User: A histidine on a helix of Rof, a transcriptional antiterminator from Gammaproteobacteria, lies in the site this nanobody faces. What surrounds it?

The target is MSDGEDYIPVDCGLYSHYELAIMRGWHLQVTWQDPAGLDHIELLRPRDLQTRDHAEYLIAERGDGERIEIRLDRIREAQRREEGS

The starting nanobody is QVQLQESGGGLVQPGGSLRLSCAASGSLFFIIDEGWYRQTPGNQRELVATIDDDGSTNYADSLKGRFTISRENAENTVYLQMNSLKPEDTAIYYCKYLTLGPHKGEEDYWGQGTQVTVSS

A model of the two together, with the target as the first chain:
């Protein structure tokens, strides 16, 4: 993920909900915008949150196990979903 | 920005039925609950029904048994099935989503309202 734009922190309540999703093993349907401005909708399993370089990232796995990292302020929508829906 | 689209209101005879729909789009984070409220002129907006993220429902006592709230998660749409309608149910019905905001805590989003009129 490019970090070419200044990071805008998310609300602490939203951050805590991502933490809850990790703890509970939820699957999340995530809409996120890549650095080129394209929207992606993916079903992900959140695994971790990391802070680095003055930004916060969701660390997650795709359905095939591929790791993905998304800067939190690039996430446009996040909803709990059941896998296989 | 979140946008709510309400539909299903109108004029109906006493004893009739209507189904209201409210579809949400935009930047939605972890919907906490969804609901329907109604308002008559000169009165405060009152609860009709809510449904939370695990599917638990809550209804105003006077409406229990006649109205049913339900949700379609894939489309972020909440419904209100209204049966055995009475003239006292005449009101503007509003949908509401309670969700987390990206830069604010919990935020309420309200529809513009849809008129339900029950008269012979």
């Amino acid at each position: 993920m490019s970090d070419g734009e200044d990071y805008i922190p998310v609300d602490c309540g939203l951050y805590s909900h991502y933490e809850l999703a990790i703890m509970r093993g939820w699957h999340l349907q995530v809409t996120w915008q890549d650095p080129a401005g394209l929207d992606h909708i993916e079903l992900l399993r959140p695994r971790d949150l990391q802070t680095r370089d003055h930004a916060e990232y969701l660390i997650a796995e795709r359905g095939d196990g591929e790791r993905i990292e998304i800067r939190l302020d690039r996430i446009r929508e996040a909803q709990r979903r059941e896998e296989g829906s | 920005q979140v946008q709510l689209q309400e539909s299903g209101g109108g004029l109906v005879q006493p004893g009739g039925s209507l189904r209201l729909s409210c579809a949400a789009s935009g930047s939605l984070f972890f919907i906490i609950d969804e609901g329907w409220y109604r308002q008559t002129p000169g009165n405060q907006r009152e609860l009709v029904a809510t449904i939370d993220d695990d599917g638990s429902t809550n209804y105003a006592d006077s409406l229990k048994g006649r109205f049913t709230i339900s949700r379609e998660n894939a489309e972020n749409t909440v419904y209100l099935q209204m049966n055995s309608l009475k003239p006292e149910d005449t009101a503007i019905y509003y949908c509401k989503y309670l969700t987390l905001g990206p830069h604010k805590g919990e935020e309420d989003y309200w529809g513009q309202g849809t008129q339900v009129t029950v008269s012979s």

Expert: That histidine, H17, shares a helical face with target L14 and Y18, near a strand carrying A78 and Q79. The binder's CDR1 hydrogen-bonds to that strand and rests F30 against the helix, while CDR3 reaches target I8, P9 and D11. Numbering is sequential along each chain, not an antibody scheme. All structures and binding effects here come from computation, not experiment.

User: Is G105E deleterious to binding?

Expert: Yes, it is predicted to be. G105, in CDR3, only grazes target D11, and the mutant has no reliable pose. A second acid near D11 may be repelled, or the loop may need glycine's flexibility.

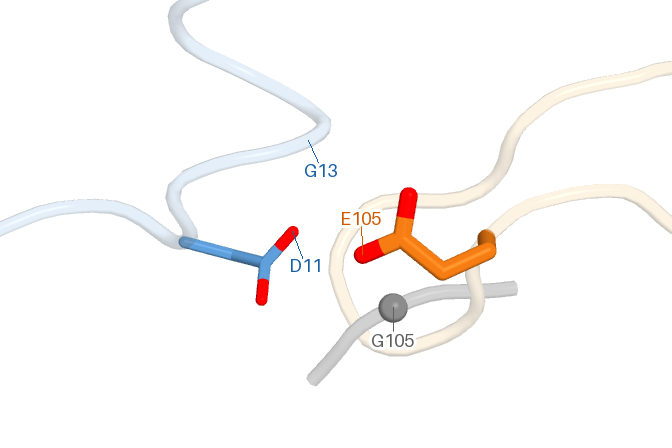
G105E near target D11 and G13, with the old side chain gray, the new orange and target residues blue. Dashes in these pictures mark polar contacts in a single prediction; the text goes by what most predictions agree on, which may be fewer bonds.

User: Do I31D and P102D strengthen the hold?

Expert: No, predicted binding weakens. I31 in CDR1 packs against and hydrogen-bonds to target Q79, and P102 in CDR3 pairs backbones with target D11. The mutant cannot be placed confidently. Either new charge could be responsible.

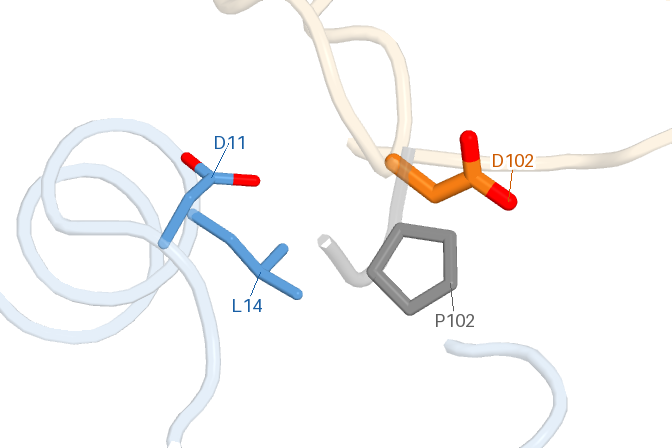
P102D with target D11 and L14.

User: Does F30L with G105L outperform the working design?

Expert: No, it is predicted to underperform, with no dependable pose. F30 nestles among target L14, H17, Y18, L28 and A78. Leucine may underfill that largely hydrophobic pocket, though losing G105 could also matter.

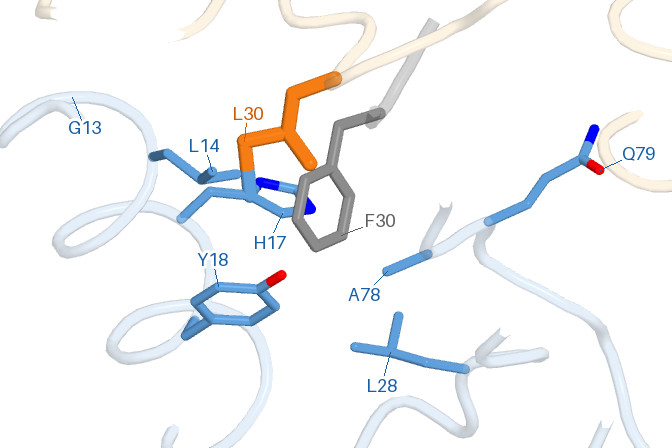
F30L among target L14, H17, Y18, L28 and A78.

User: How does binding shift with L28M, F29L and L100W?

Expert: Downward, in the prediction. Binder L28 hydrogen-bonds through its backbone to target A78 and Q79, F29 covers target L14 and I75 through E77, and L100 touches target L14 and H17. Tryptophan may crowd the helix, but three replacements and an uncertain pose leave the cause open.

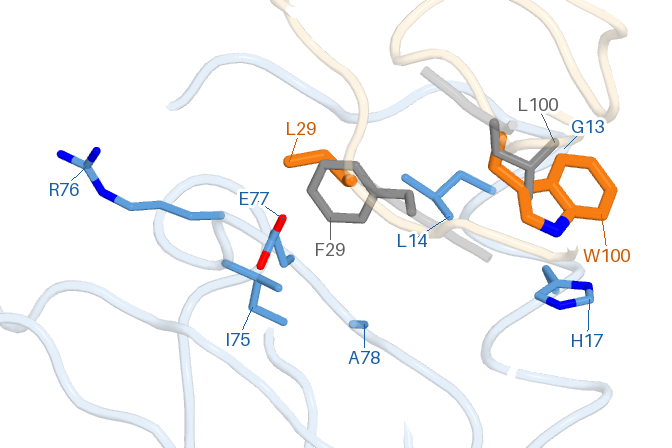
F29L and L100W with target L14, H17 and I75 through A78.

User: Might S27N, F29A and P102E together bind more poorly?

Expert: Yes, poorer binding is expected, without a trustworthy pose. S27 in CDR1 only brushes target R76. Alanine removes most of F29's packing surface, and glutamate puts an acid near target D11; either could hurt.

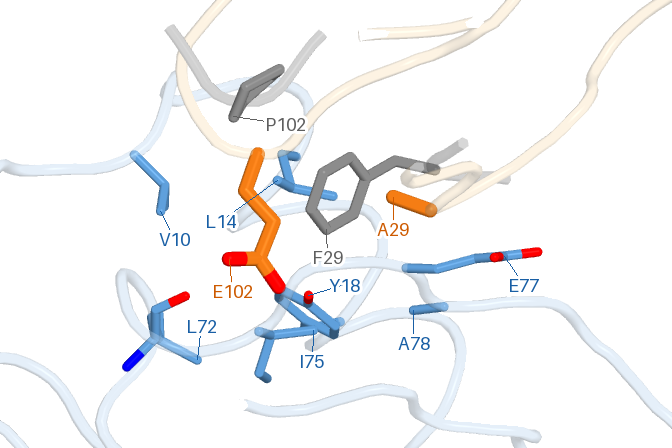
F29A and P102E overlaid on the earlier pose, with target V10, L14, I75 and E77.

User: Any binding benefit from D53E?

Expert: Yes, a large predicted benefit. D53 in CDR2 has no steady contact, whereas E53 hydrogen-bonds to target H17, packs against H17 and W26, and forms a backbone hydrogen bond with target R80. The extra methylene apparently brings the same charge within reach. Elsewhere, binder I32 gains H17, while some contacts with target Q79 and I8 lapse. This becomes the working design.

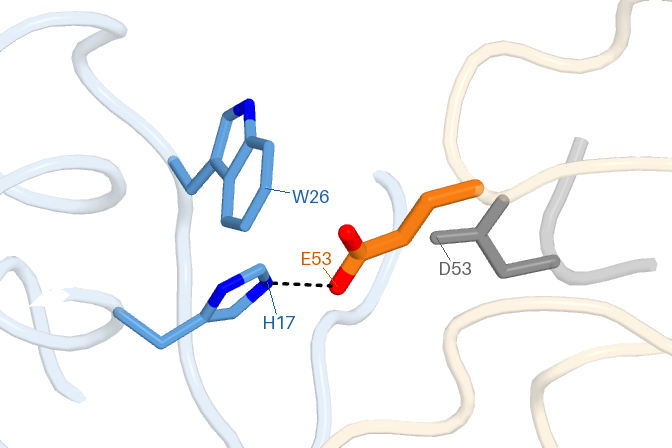
D53E with target H17 and W26.

User: Are F29L and P102L deleterious?

Expert: No, the pair is predicted to be advantageous and is carried forward. L29 still packs against target L14, I75 and E77, and trades packing on R76 and A78 for backbone hydrogen bonds to A78 and Q79. Binder L28 and F30 lose their bonds to A78. L102 keeps the backbone pairing with target D11 and adds packing on V10 and D73, plausibly through its longer nonpolar reach. Neither replacement can take sole credit, but F29L, part of an earlier weaker mutant, is evidently acceptable here.

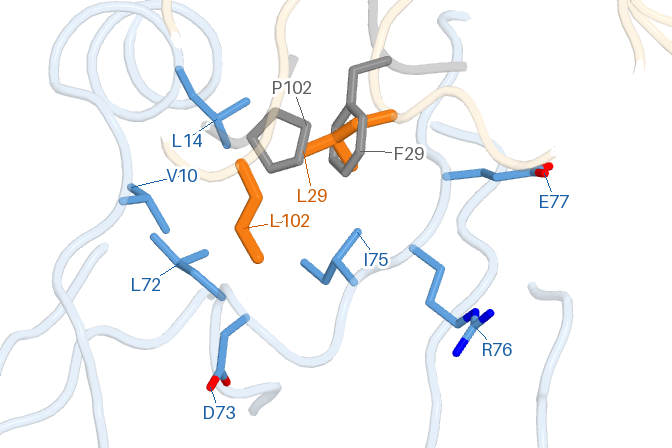
F29L and P102L with target V10, L14, D73, I75 and E77.

User: Does D54I strengthen the hold?

Expert: No, modelled binding stays roughly where it was. D54 in CDR2 forms a salt bridge with target R80; isoleucine instead packs against R80 and W26. Nonpolar contact seems to offset the lost charge pair. The working design keeps D54.

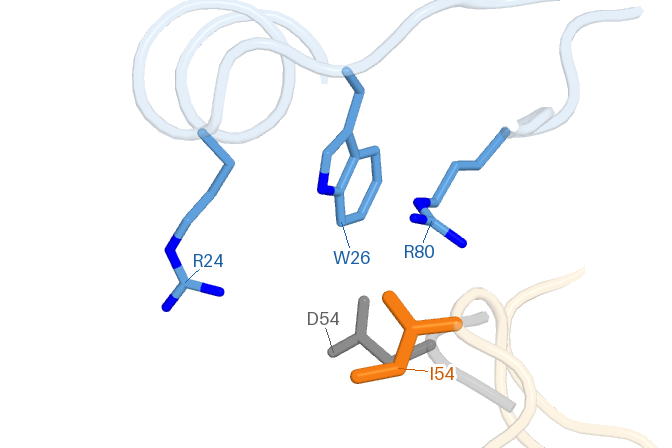
D54I with target R24, W26 and R80.

User: Does I32L with K104R outperform the working design?

Expert: No, they are predicted to perform alike, so neither replacement is kept. Both preserve the chemistry: leucine leans on target H17 as isoleucine does, and arginine, like lysine, hardly meets target D11.

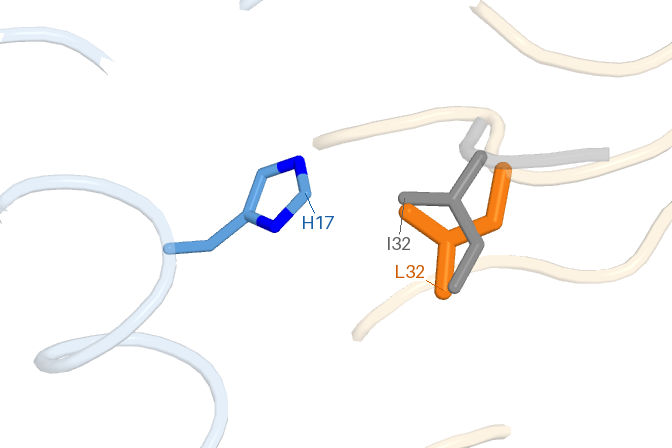
I32L with target H17.

User: How does binding shift with F30R and E53R?

Expert: Sharply downward, by prediction, with no credible pose. One arginine puts charge into F30's hydrophobic pocket, and the other reverses the charge that meets target H17, near R80. Either could explain the fall.

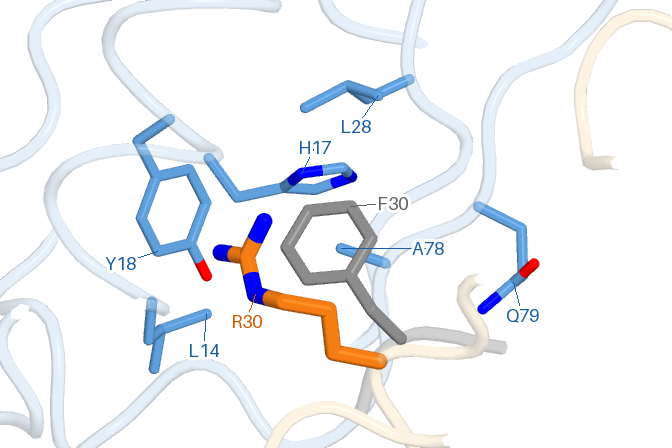
F30R overlaid on the earlier pose, with target L14, H17, Y18, L28 and A78.

User: Might F30Y, D54F and G105N bind more poorly?

Expert: Yes, much poorer binding is expected, and the pose is unresolved. Tyrosine adds a hydroxyl that F30's pocket may not accommodate. However, the mutant also gives up the salt bridge to target R80 and the glycine near target D11, so the blame cannot be assigned.

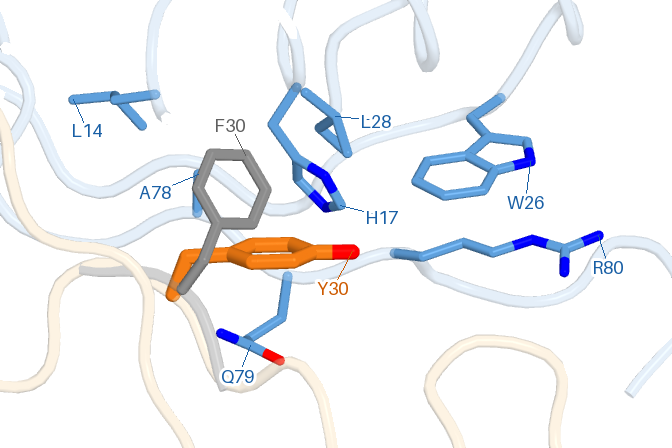
F30Y overlaid on the earlier pose, with target L14, H17, W26, L28 and A78.

User: Any binding benefit from G101S?

Expert: None. It is a large predicted liability, leaving no convincing pose. G101 scarcely touches target D11 and L14, so contacts do not explain this. Perhaps CDR3 needs a backbone shape here that glycine adopts more easily.

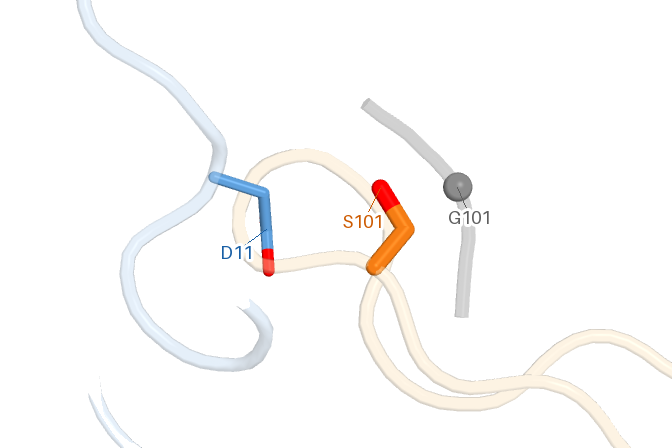
G101S overlaid on the earlier pose, with target D11.

User: Are S27F, E34M and D54I deleterious?

Expert: No, they are predicted to be advantageous, and all enter the working design. S27 by now hydrogen-bonds to target R76's backbone; F27 instead lays its ring against target T31, R76 and E77. Binder L28 also gains backbone bonds to target E77 and Q79. Position 34 has no steady contact either way, and I54 swaps the salt bridge for packing on target R80. Since D54I alone is neutral, the ring is the likeliest contributor, though it is not isolated.

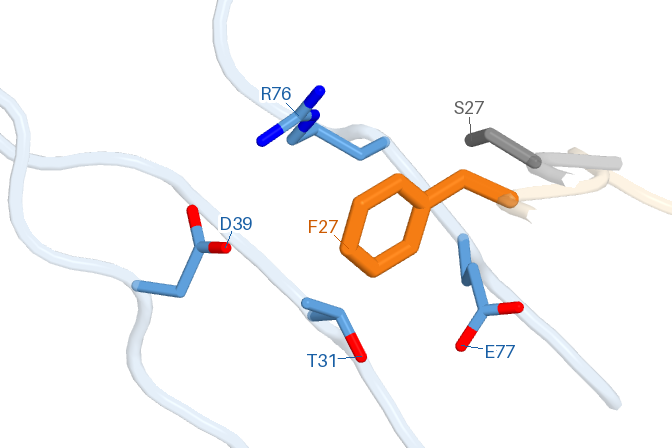
S27F with target T31, D39, R76 and E77.

User: Do F27H, L29F and I54F strengthen the hold?

Expert: No, predicted binding gets far weaker. H27 hydrogen-bonds to and packs against target E77 but loses T31 and R76. F29 adds packing on target L14 and A78, and F54 leaves target R80 for L20 and W26. Binder residues 28, 29 and 31 all lose their backbone bonds to target Q79, which may outweigh the new contacts.

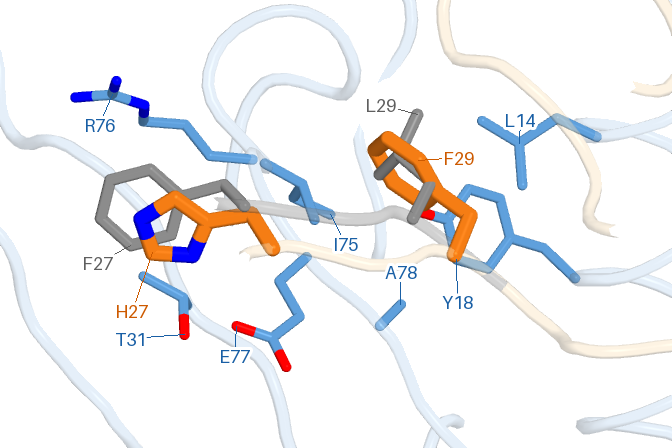
L29F and F27H with target L14, T31 and I75 through A78.

User: Does F27S with E53D outperform the working design?

Expert: No, it is predicted to underperform badly and has no secure pose. Both replacements restore starting residues, removing the ring against target T31 and shortening the acid that reaches target H17. That fits the earlier gain from D53E, although the two effects are mixed here.

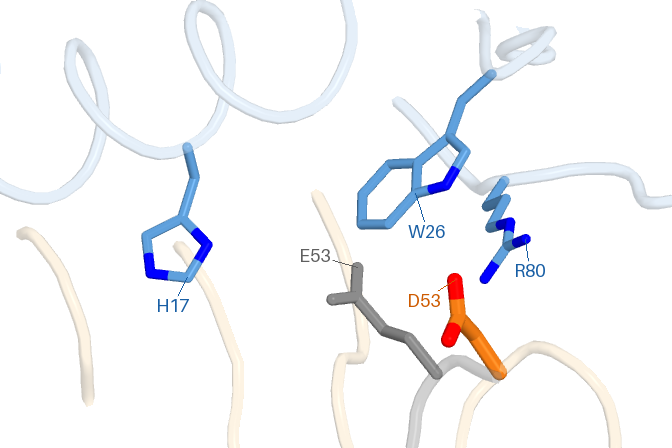
E53D with target H17, W26 and R80.

User: How does binding shift with L29M and E53R?

Expert: Steeply downward in the model, with the pose uncertain. L29 packs along target I75 through E77, and methionine keeps it nonpolar. Arginine at 53 is the stronger suspect, since it replaces the glutamate bonded to target H17, but it never appears alone.

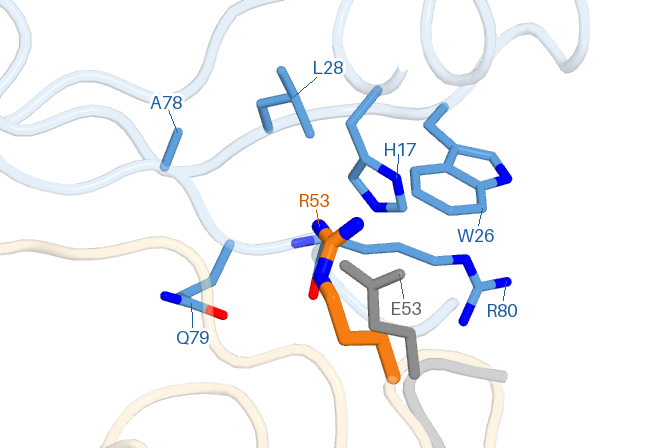
E53R overlaid on the earlier pose, with target H17, W26 and R80.

User: Which design comes out best, and what does this target want?

Expert: The best carries S27F, F29L, E34M, D53E, D54I and P102L. It has a confidently modelled interface and is predicted to bind far better than the start.

Its sequence is QVQLQESGGGLVQPGGSLRLSCAASGFLLFIIDMGWYRQTPGNQRELVATIDEIGSTNYADSLKGRFTISRENAENTVYLQMNSLKPEDTAIYYCKYLTLGLHKGEEDYWGQGTQVTVSS

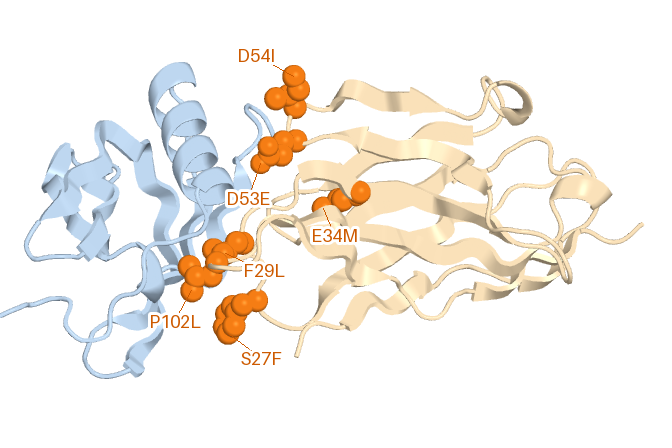
The final complex, target pale blue and binder pale orange, with side chains that differ from the start as orange spheres.

The predictions most clearly favor glutamate at binder position 53, long enough to reach target H17 and W26. They also favor a hydrophobic CDR1 whose backbone bonds to target E77 and Q79, with F27 against T31 and R76, L29 beside I75, and F30 in the pocket around L14 and Y18. In CDR3, the favored design has L100 against the target helix and L102 against target V10. Position 54 accepts aspartate or isoleucine, and 32 appears to accept leucine.

The predictions argue against serine at 101 and glutamate at 105, where glycine is the safer choice. Less certainly, because the evidence comes from combined replacements, they disfavor replacing F30, acids at 31 or 102, and arginine at 53.